The target is a GNAT family N-acetyltransferase from Paenibacillus.

Target sequence: MQIQNENGRFFVANDGKDLAEITYSLDKEAGELVIDHTRVSEELRGQGTGQELVRAVVDKARNENLKIVPVCSYAAHQFEKHPEYKDVLSGNTGGRA

Starting antibody Fv, with heavy (HC) and light (LC) chains each numbered sequentially: VH: QVQLVQSGAEVKKPGSSVKVSCKASGGTFSNYLISWVRQAPGQGLEWMGWITIRDGTTNYAQKFQGRVIITADESSNTAYMELNSLKSEDTAVYYCAKSYAFEKDSPLFGYGIEFRIWGQGTMVTVSS VL: DIVLTQTPLSLPVSLGDQASISCRSSQSLEDFLGLDLLHWYLQKPGQSPKLLIYKGSNRFSGVPDRFSGSGSGTDFTLKISRVEAEDLGVYFCSQSDKSGLSTFGAGTKLELK

Here is the predicted structure of the unmutated complex.
């Protein structure tokens, strides 16, 4: 299943049913994407879909020169597990190379 | 643009209580952590406590435990700080401040709070 | 509780001077991600505090380039490359520990000679 994007989210859908999503909002003044929700349906559990959704937001932040505020606990745990995401973590002065 | 607007100045007698409001506009209130910080005349800043809006979780400085009550009304985008059993030493400007609130089970919950946006302050004077 | 010690408590300057303010923490402020959780605020006369620098060295939105933060662990510095009249006021550092308890330094008053 492919990750799709529309304003404010990345998601995985099948036959018009959302099976997983990550939602975010843009704080334009701060240059930040605020991740507020991550959901993976039981149907997709154990396939790494949540990790792929967080990765999609990380890639968006990198491409758009934004930082991430991971208020959602799933996303925060992903930043703890993935030191390579630090380049887009809000409050890290290490920029993208 | 996020703004915090506080209620007006109060003059109180010792032994009474005060309740200061902090109304947020802009942004997404449910993502906020609202802190209360006071400043006595000519003095530094003193943290009193905070509330996370989504979870309703409060945390109070030990000095104020039992005297301070921090609440929020998500429907009106307003946080409140009530300070009971007022003393002359409680004369201060009371500020609210906004941070992002991480979810309760996050490794970042409550940690490294930066006060990004501040209210204009509310002067509370306690005198007989 | 984590104690933040600011020096100096008063810093007289002339406009155009470089200014340097120190904040020392009783414990390391480095988090598990390697970020230094020390923040700086300016309170101008008659105003509420405003965030200047967060997490050691990050300028907040709208903060001029003449402000810079540096340091790590327990020792932090705020520098102003060329002091302007609008920079006068009291500078505070702050931190919040894992239990959610915040503390502030005592403040440094930046004032004209």
């Amino acid at each position: 299943m492919q990750i799709q994007n529309e304003n404010g989210r990345f998601f995985v859908a099948n036959d018009g049913k959302d099976l997983a999503e990550i939602t975010y909002s843009l704080d334009k003044e701060a240059g930040e994407l605020v991740i507020d929700h991550t959901r993976v349906s039981e149907e997709l559990r154990g396939q790494g879909t949540g990790q792929e959704l967080v990765r999609a937001v990380v890639d968006k932040a990198r491409n758009e020169n934004l930082k991430i505020v991971p208020v959602c606990s799933y996303a925060a745990h992903q930043f703890e597990k993935h030191p390579e995401y630090k380049d887009v973590l809000s409050g890290n002065t290490g920029g993208r190379a | 643009q996020v703004q915090l607007v506080q209620s007006g100045a109060e003059v109180k007698k010792p032994g009474s209580s005060v309740k200061v409001s902090c109304k947020a506009s802009g942004g997404t209130f449910s993502n906020y952590l609202i802190s209360w910080v006071r400043q006595a005349p000519g003095q530094g800043l003193e943290w009193m406590g905070w509330i996370t809006i989504r979870d309703g979780t409060t945390n109070y400085a030990q000095k104020f435990q039992g005297r301070v009550i921090i609440t929020a009304d998500e429907s009106s985008n307003t946080a409140y700080m009530e300070l009971n059993s007022l003393k002359s030493e409680d004369t201060a400007v009371y500020y609210c401040a906004k941070s992002y609130a991480f979810e309760k089970d996050s490794p970042l919950f409550g940690y490294g709070i930066e006060f990004r946006i501040w209210g204009q302050g509310t002067m509370v004077t306690v005198s007989s | 509780d984590i104690v933040l010690t600011q020096t100096p408590l008063s810093l007289p300057v002339s406009l155009g001077d470089q200014a340097s303010i120190s904040c020392r923490s009783s414990q390391s402020l480095e988090d598990f991600l390697g970020l230094d959780l020390l923040h700086w605020y300016l309170q101008k006369p008659g105003q509420s505090p405003k965030l200047l620098i967060y997490k050691g060295s990050n300028r907040f939105s709208g903060v001029p380039d003449r402000f810079s933060g540096s340091g790590s662990g327990t020792d932090f510095t705020l520098k102003i490359s060329r002091v302007e009249a609008e920079d006068l006021g009291v500078y505070f550092c702050s931190q919040s520990d894992k239990s959610g308890l915040s503390t502030f330094g005592a403040g440094t008053k930046l004032e004209l000679k």

All structures and binding outcomes described here were predicted by computation, not measured.

The first trial was HC T52I, in CDR-H2, where the threonine had no steady contact with the target. The swap was expected to leave affinity about the same, and the starting design remained the running best. Isoleucine found no partner either, although LC Leu33 and Leu35 lost their packing on target Leu89.

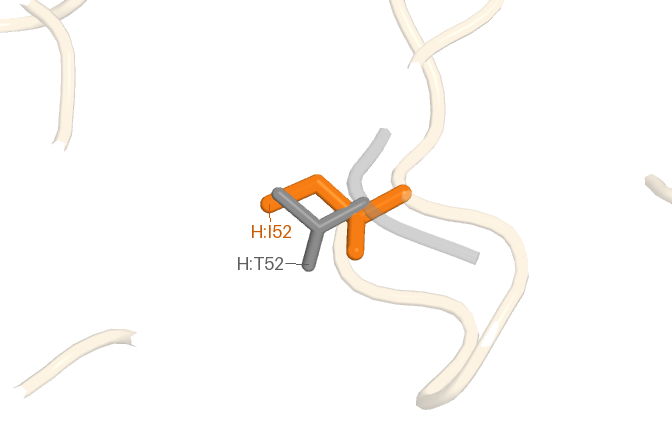
HC T52I, with the old side chain gray and the new one orange; target residues, blue when drawn, are too distant to appear. In every panel, a dashed line is a polar contact in that particular model; a bond that most other predictions lack is treated as absent in the text.

LC S61R replaced a CDR-L2 serine that hydrogen-bonded to the backbone of target Glu29. No real change in affinity was expected, and the swap was dropped. Arginine packed against Glu29 and formed a salt bridge, perhaps an even trade for the hydrogen bond.

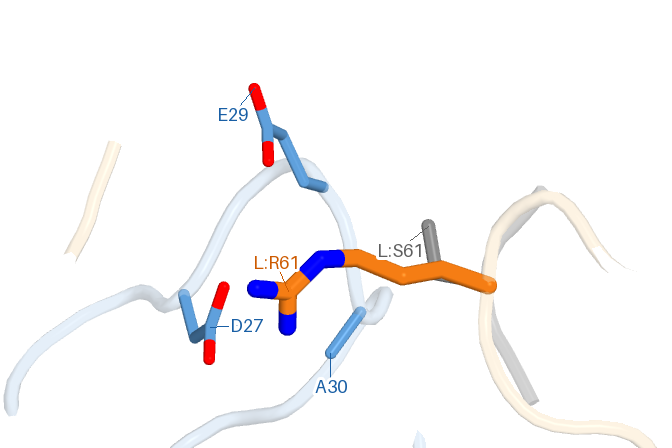
LC S61R beside target Asp27, Glu29 and Ala30.

LC L37G removed a CDR-L1 side chain that had no lasting hold on the target. It was expected to enhance affinity and became the running best. Glycine made no contact either, so any explanation is indirect: it may have let the antibody's loops settle differently.

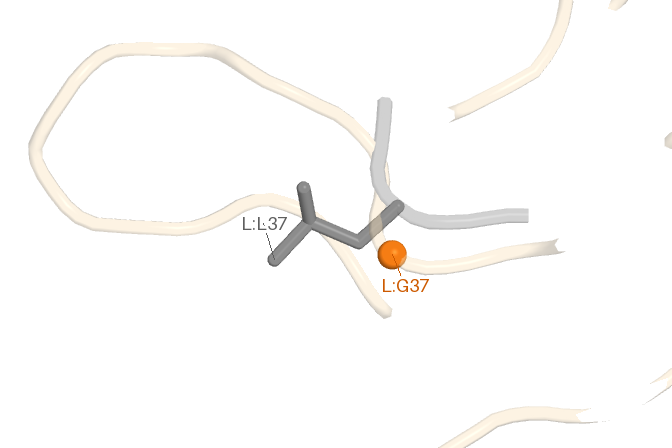
LC L37G, with no target residue near enough to draw.

In CDR-L2, LC K55L exchanged a lysine that rested against target Gly91. A large reduction in affinity was expected, and lysine stayed. The variant could not be placed on the target with confidence, leaving no contacts to interpret. Possibly the exposed backbone of this target loop needs a polar neighbor.

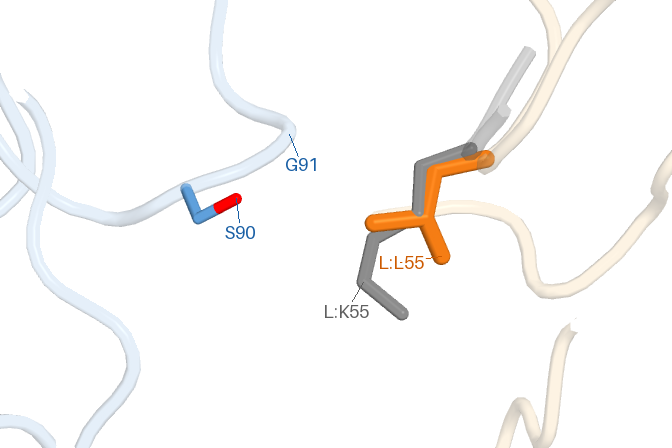
LC K55L with target Ser90 and Gly91.

HC S106R enlarged a CDR-H3 residue that lay against target Ser73. This swap was expected to reduce affinity and was set aside. Arginine still touched Ser73, but HC Asp105 lost its hydrogen bond to that residue and HC Pro107 shifted from target His77 to Glu80. The longer side chain probably disturbed the loop's fit along the helix.

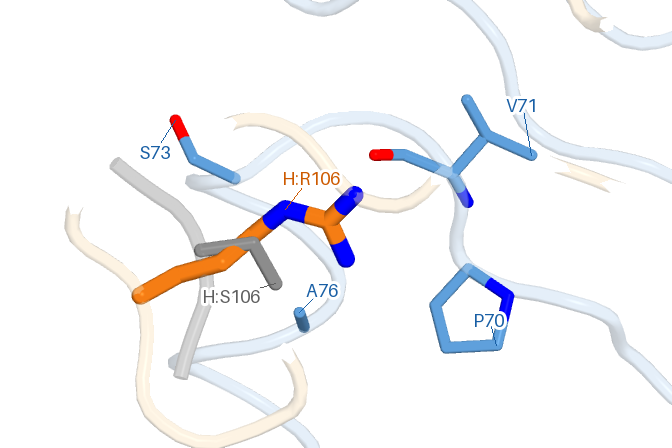
HC S106R near target Pro70, Val71, Ser73 and Ala76.

The next trial, HC F102I + HC L108V, altered two CDR-H3 residues. Phe102 had packed on target Pro70 and Val71, while Leu108 grazed Pro70 and Ala76. Together the swaps were expected to reduce affinity, and neither was kept. Ile102 only brushed its partners and Val108 lost steady contact. The smaller side chains seemed to underfill this hydrophobic patch, though their effects could not be separated.

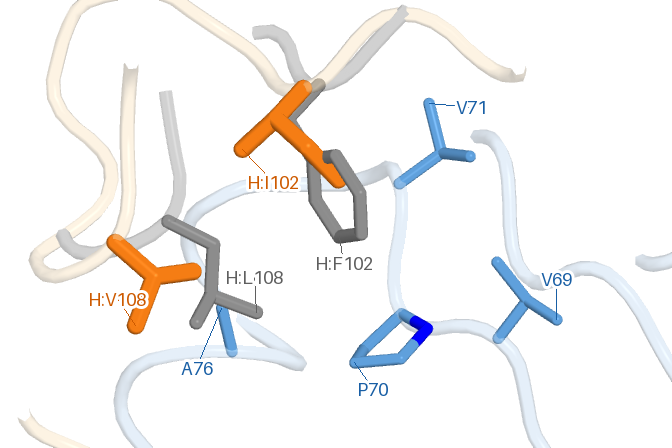
HC F102I + HC L108V with target Val69, Pro70, Val71 and Ala76.

LC F32K put a positive charge in CDR-L1, where phenylalanine had leaned on target Glu80. Enhanced affinity was expected, and the swap joined L37G in the running best. Lysine made only glancing contact with Glu80, so a salt bridge was not the explanation. In CDR-H3, Asp105 gained a backbone hydrogen bond to target His77, and Pro107 and Leu108 packed on target Glu80 and Pro70, while Glu103 let go of target Val71 and Cys72. This reseating, or a better charge match near Glu80, may have helped.

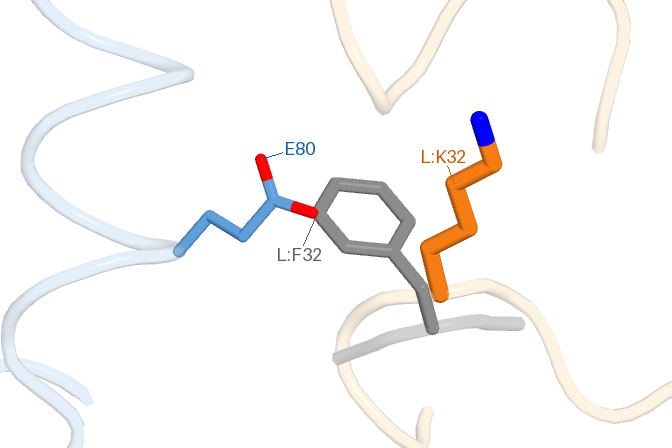
LC F32K beside target Glu80.

HC R54H + LC L35M changed a CDR-H2 arginine that skimmed target Asp36 and Val71, and a CDR-L1 leucine packed on target Leu89, Gly91 and Asn92. Affinity was expected to hold steady, so the pair was not adopted. His54 had no stable contact, whereas Met35 kept all of leucine's partners, suggesting that either hydrophobic side chain could cover this loop.

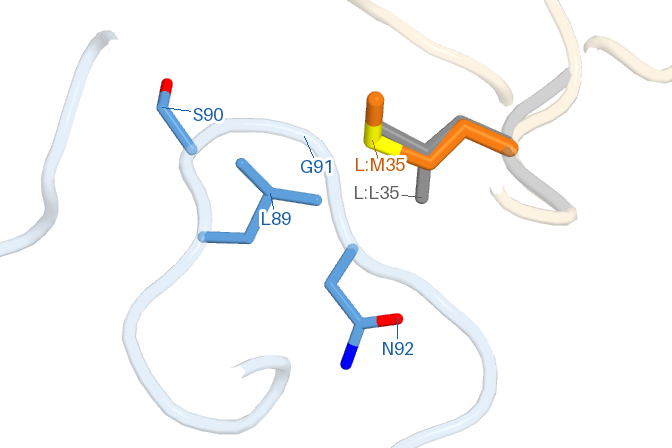
LC L35M against target Leu89, Ser90, Gly91 and Asn92.

LC E30V removed a charge from a CDR-L1 position that stood clear of the target. The swap was expected to make little difference to affinity, and the running best stood. Valine likewise made no steady contact.

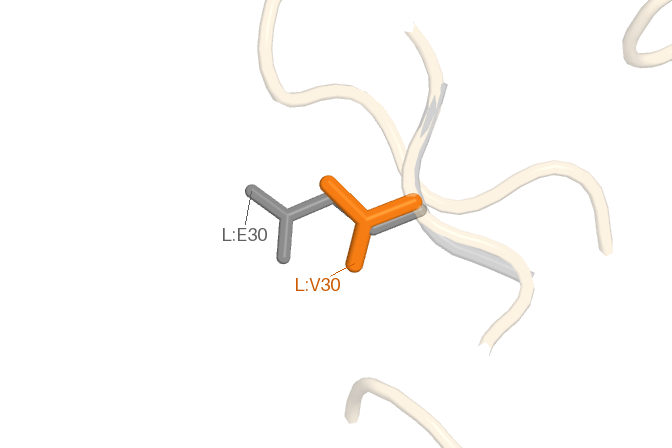
LC E30V, with no target residue within drawing range.

HC L108E placed an acid where leucine now packed on target Pro70. It was expected to reduce affinity, and leucine was retained. Glutamate made no steady contact, and HC Phe102 slipped off target Val69. A carboxylate was probably a poor match for a nonpolar patch with target Glu80 in the vicinity.

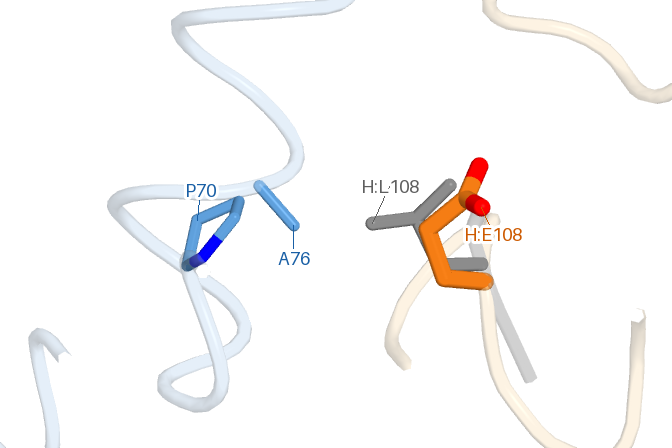
HC L108E near target Pro70 and Ala76.

LC L33Q replaced a CDR-L1 leucine that packed on target Phe79, Glu80 and Leu89 and hydrogen-bonded through its backbone to target Lys86. Expected affinity was about unchanged, and the swap went no further. Glutamine kept only the Glu80 contact, while HC Leu108 gained packing on target Ala76. Leucine's many contacts apparently mattered less than their extent suggested.

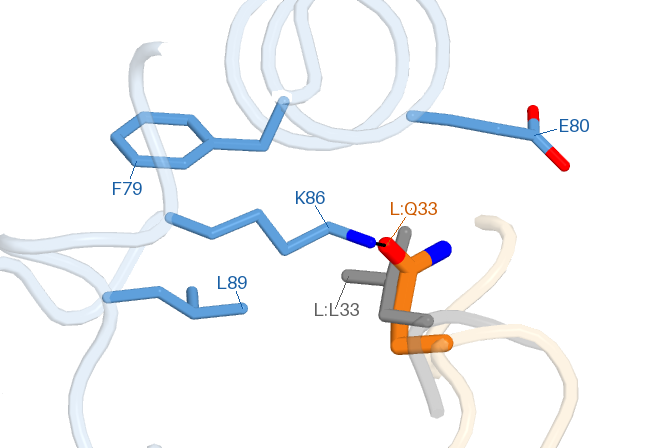
LC L33Q with target Phe79, Glu80, Lys86 and Leu89.

HC P107Y + HC L108R exchanged a proline lying on target Ala76, His77 and Glu80, and the leucine on target Pro70. The pair was expected neither to enhance nor to reduce affinity, and was left behind. Tyr107 retained only Glu80, and Arg108 grazed target Pro70 and Leu89. A new salt bridge from LC Lys32 to target Glu80, with renewed contacts by HC Glu103, may have offset the lost packing. Position 108 could thus carry a positive charge, at least alongside Tyr107.

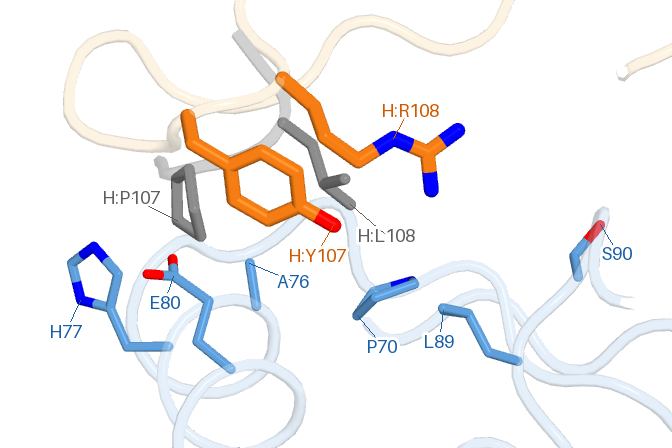
HC P107Y + HC L108R among target Pro70, Ala76, His77, Glu80 and Leu89.

In CDR-H1, HC N31R lengthened a residue that lightly touched target Val34, Asp36 and Val71. No appreciable shift in affinity was expected, and asparagine stayed. Arginine formed a salt bridge with Asp36, but HC Phe102 lost target Val69. As at LC position 61, the ion pair may have done little more than pay for what it displaced.

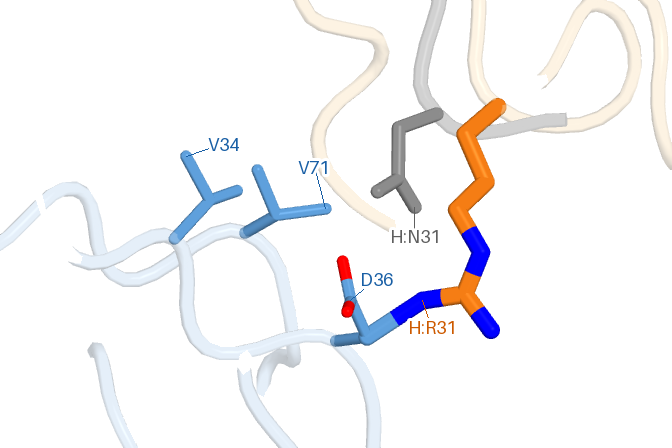
HC N31R with target Val34, Asp36 and Val71.

HC E103M + LC E30V combined the earlier CDR-L1 swap, at a position still out of contact, with replacement of a CDR-H3 glutamate hydrogen-bonded to the side chain and backbone of target Ser73. The pair was expected to enhance affinity, and both swaps entered the running best. Met103 only brushed Ser73, Val30 remained free, and HC Leu108 gained packing on target Ala76. Since E30V alone had been neutral, E103M was the likelier cause. Glutamate's hydrogen bonds may not have repaid the cost of drawing its charge out of water.

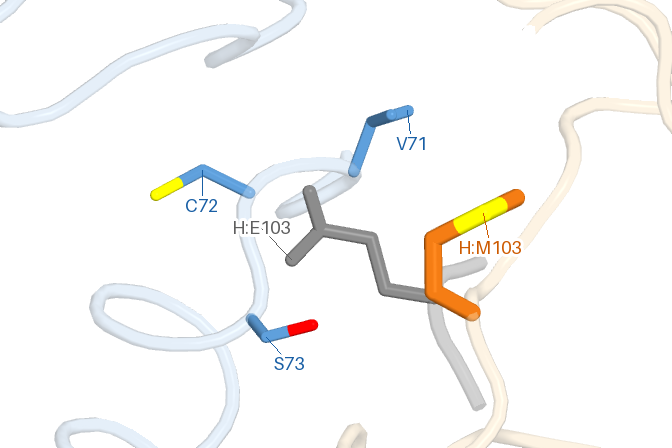
HC E103M beside target Val71, Cys72 and Ser73.

HC R116P replaced the CDR-H3 arginine that formed a salt bridge with target Glu32. The swap was expected to reduce affinity sharply and was discarded. Proline had no steady contact with the target. Losing the ion pair was a plausible cause, although proline's rigid backbone could also have distorted the loop.

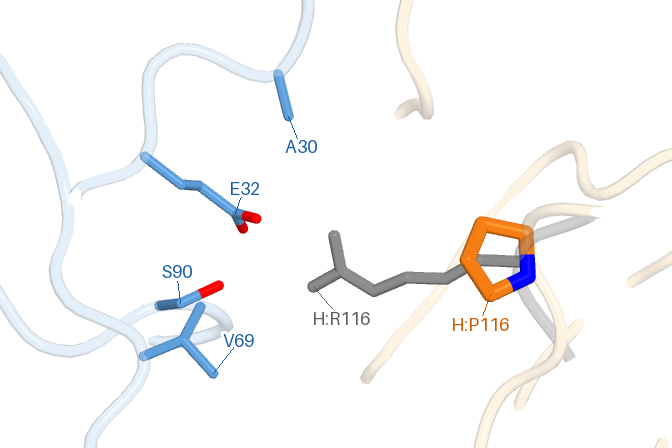
HC R116P near target Ala30, Glu32, Val69 and Ser90.

HC F102Y + HC S106T added a hydroxyl to the ring packed on target Val69, Pro70 and Val71, and a methyl to the serine on target Ser73. A steep reduction in affinity was expected, and the running best was unchanged. Both residues kept their partners, and Thr106 also reached target Ala76. However, HC Asp105 lost its hydrogen bonds to target Ser73 and His77, and HC Pro107 left Ala76. The echo of S106R suggested crowding at position 106, but the tyrosine could equally have contributed.

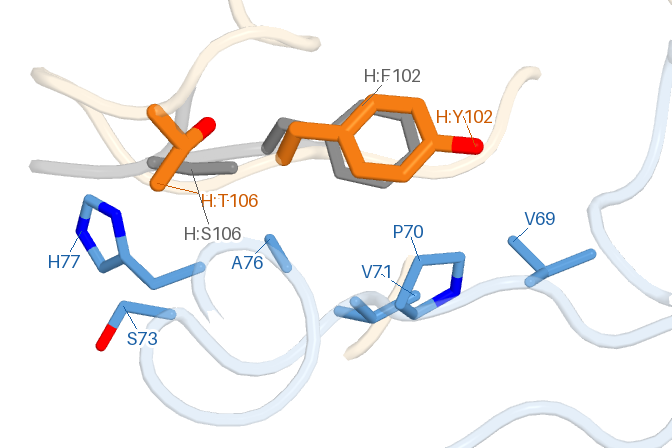
HC F102Y + HC S106T with target Val69, Pro70, Val71, Ser73, Ala76 and His77.

The best design overall carried HC E103M and LC E30V + F32K + L37G. It had a confidently modelled interface and was expected to enhance affinity greatly over the start.

Final sequence: VH: QVQLVQSGAEVKKPGSSVKVSCKASGGTFSNYLISWVRQAPGQGLEWMGWITIRDGTTNYAQKFQGRVIITADESSNTAYMELNSLKSEDTAVYYCAKSYAFMKDSPLFGYGIEFRIWGQGTMVTVSS VL: DIVLTQTPLSLPVSLGDQASISCRSSQSLVDKLGLDGLHWYLQKPGQSPKLLIYKGSNRFSGVPDRFSGSGSGTDFTLKISRVEAEDLGVYFCSQSDKSGLSTFGAGTKLELK

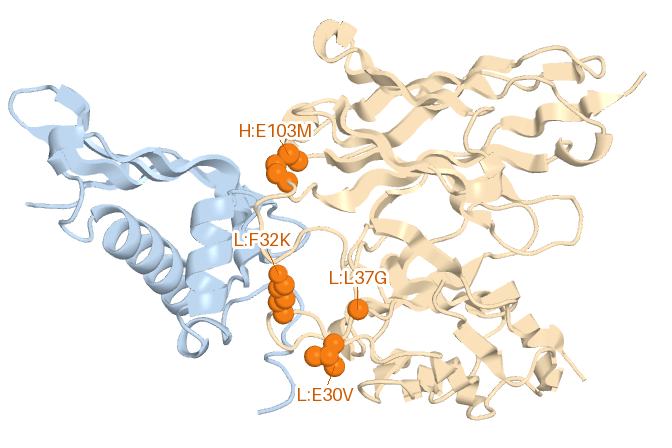
The final complex, with the target pale blue, the antibody pale orange and side chains that differ from the start as orange spheres.

The predictions favor a binder that covers the target's hydrophobic Val34, Val69, Pro70 and Val71 with aromatic rings, here HC Tyr100 (never varied) and Phe102, with HC Leu108 alongside. At the helix bearing target Ser73 and His77, they favor hydrogen bonds from HC Asp105, a small serine at HC 106 and probably methionine over glutamate at HC 103. Target Glu32 pairs with HC Arg116, and lysine is preferred to phenylalanine at LC 32, near target Glu80. Along the target loop from Leu89 to Asn92, they favor LC Lys55 and accept leucine or methionine at LC 35. Away from the contacts, glycine is preferred to leucine at LC 37.

The swaps to avoid are leucine at LC 55, proline at HC 116, glutamate at HC 108 and arginine at HC 106. Isoleucine or tyrosine at HC 102, threonine at HC 106 and valine at HC 108 are suspect, though tested only in pairs. Added salt bridges to target Glu29 or Asp36 offer no predicted gain.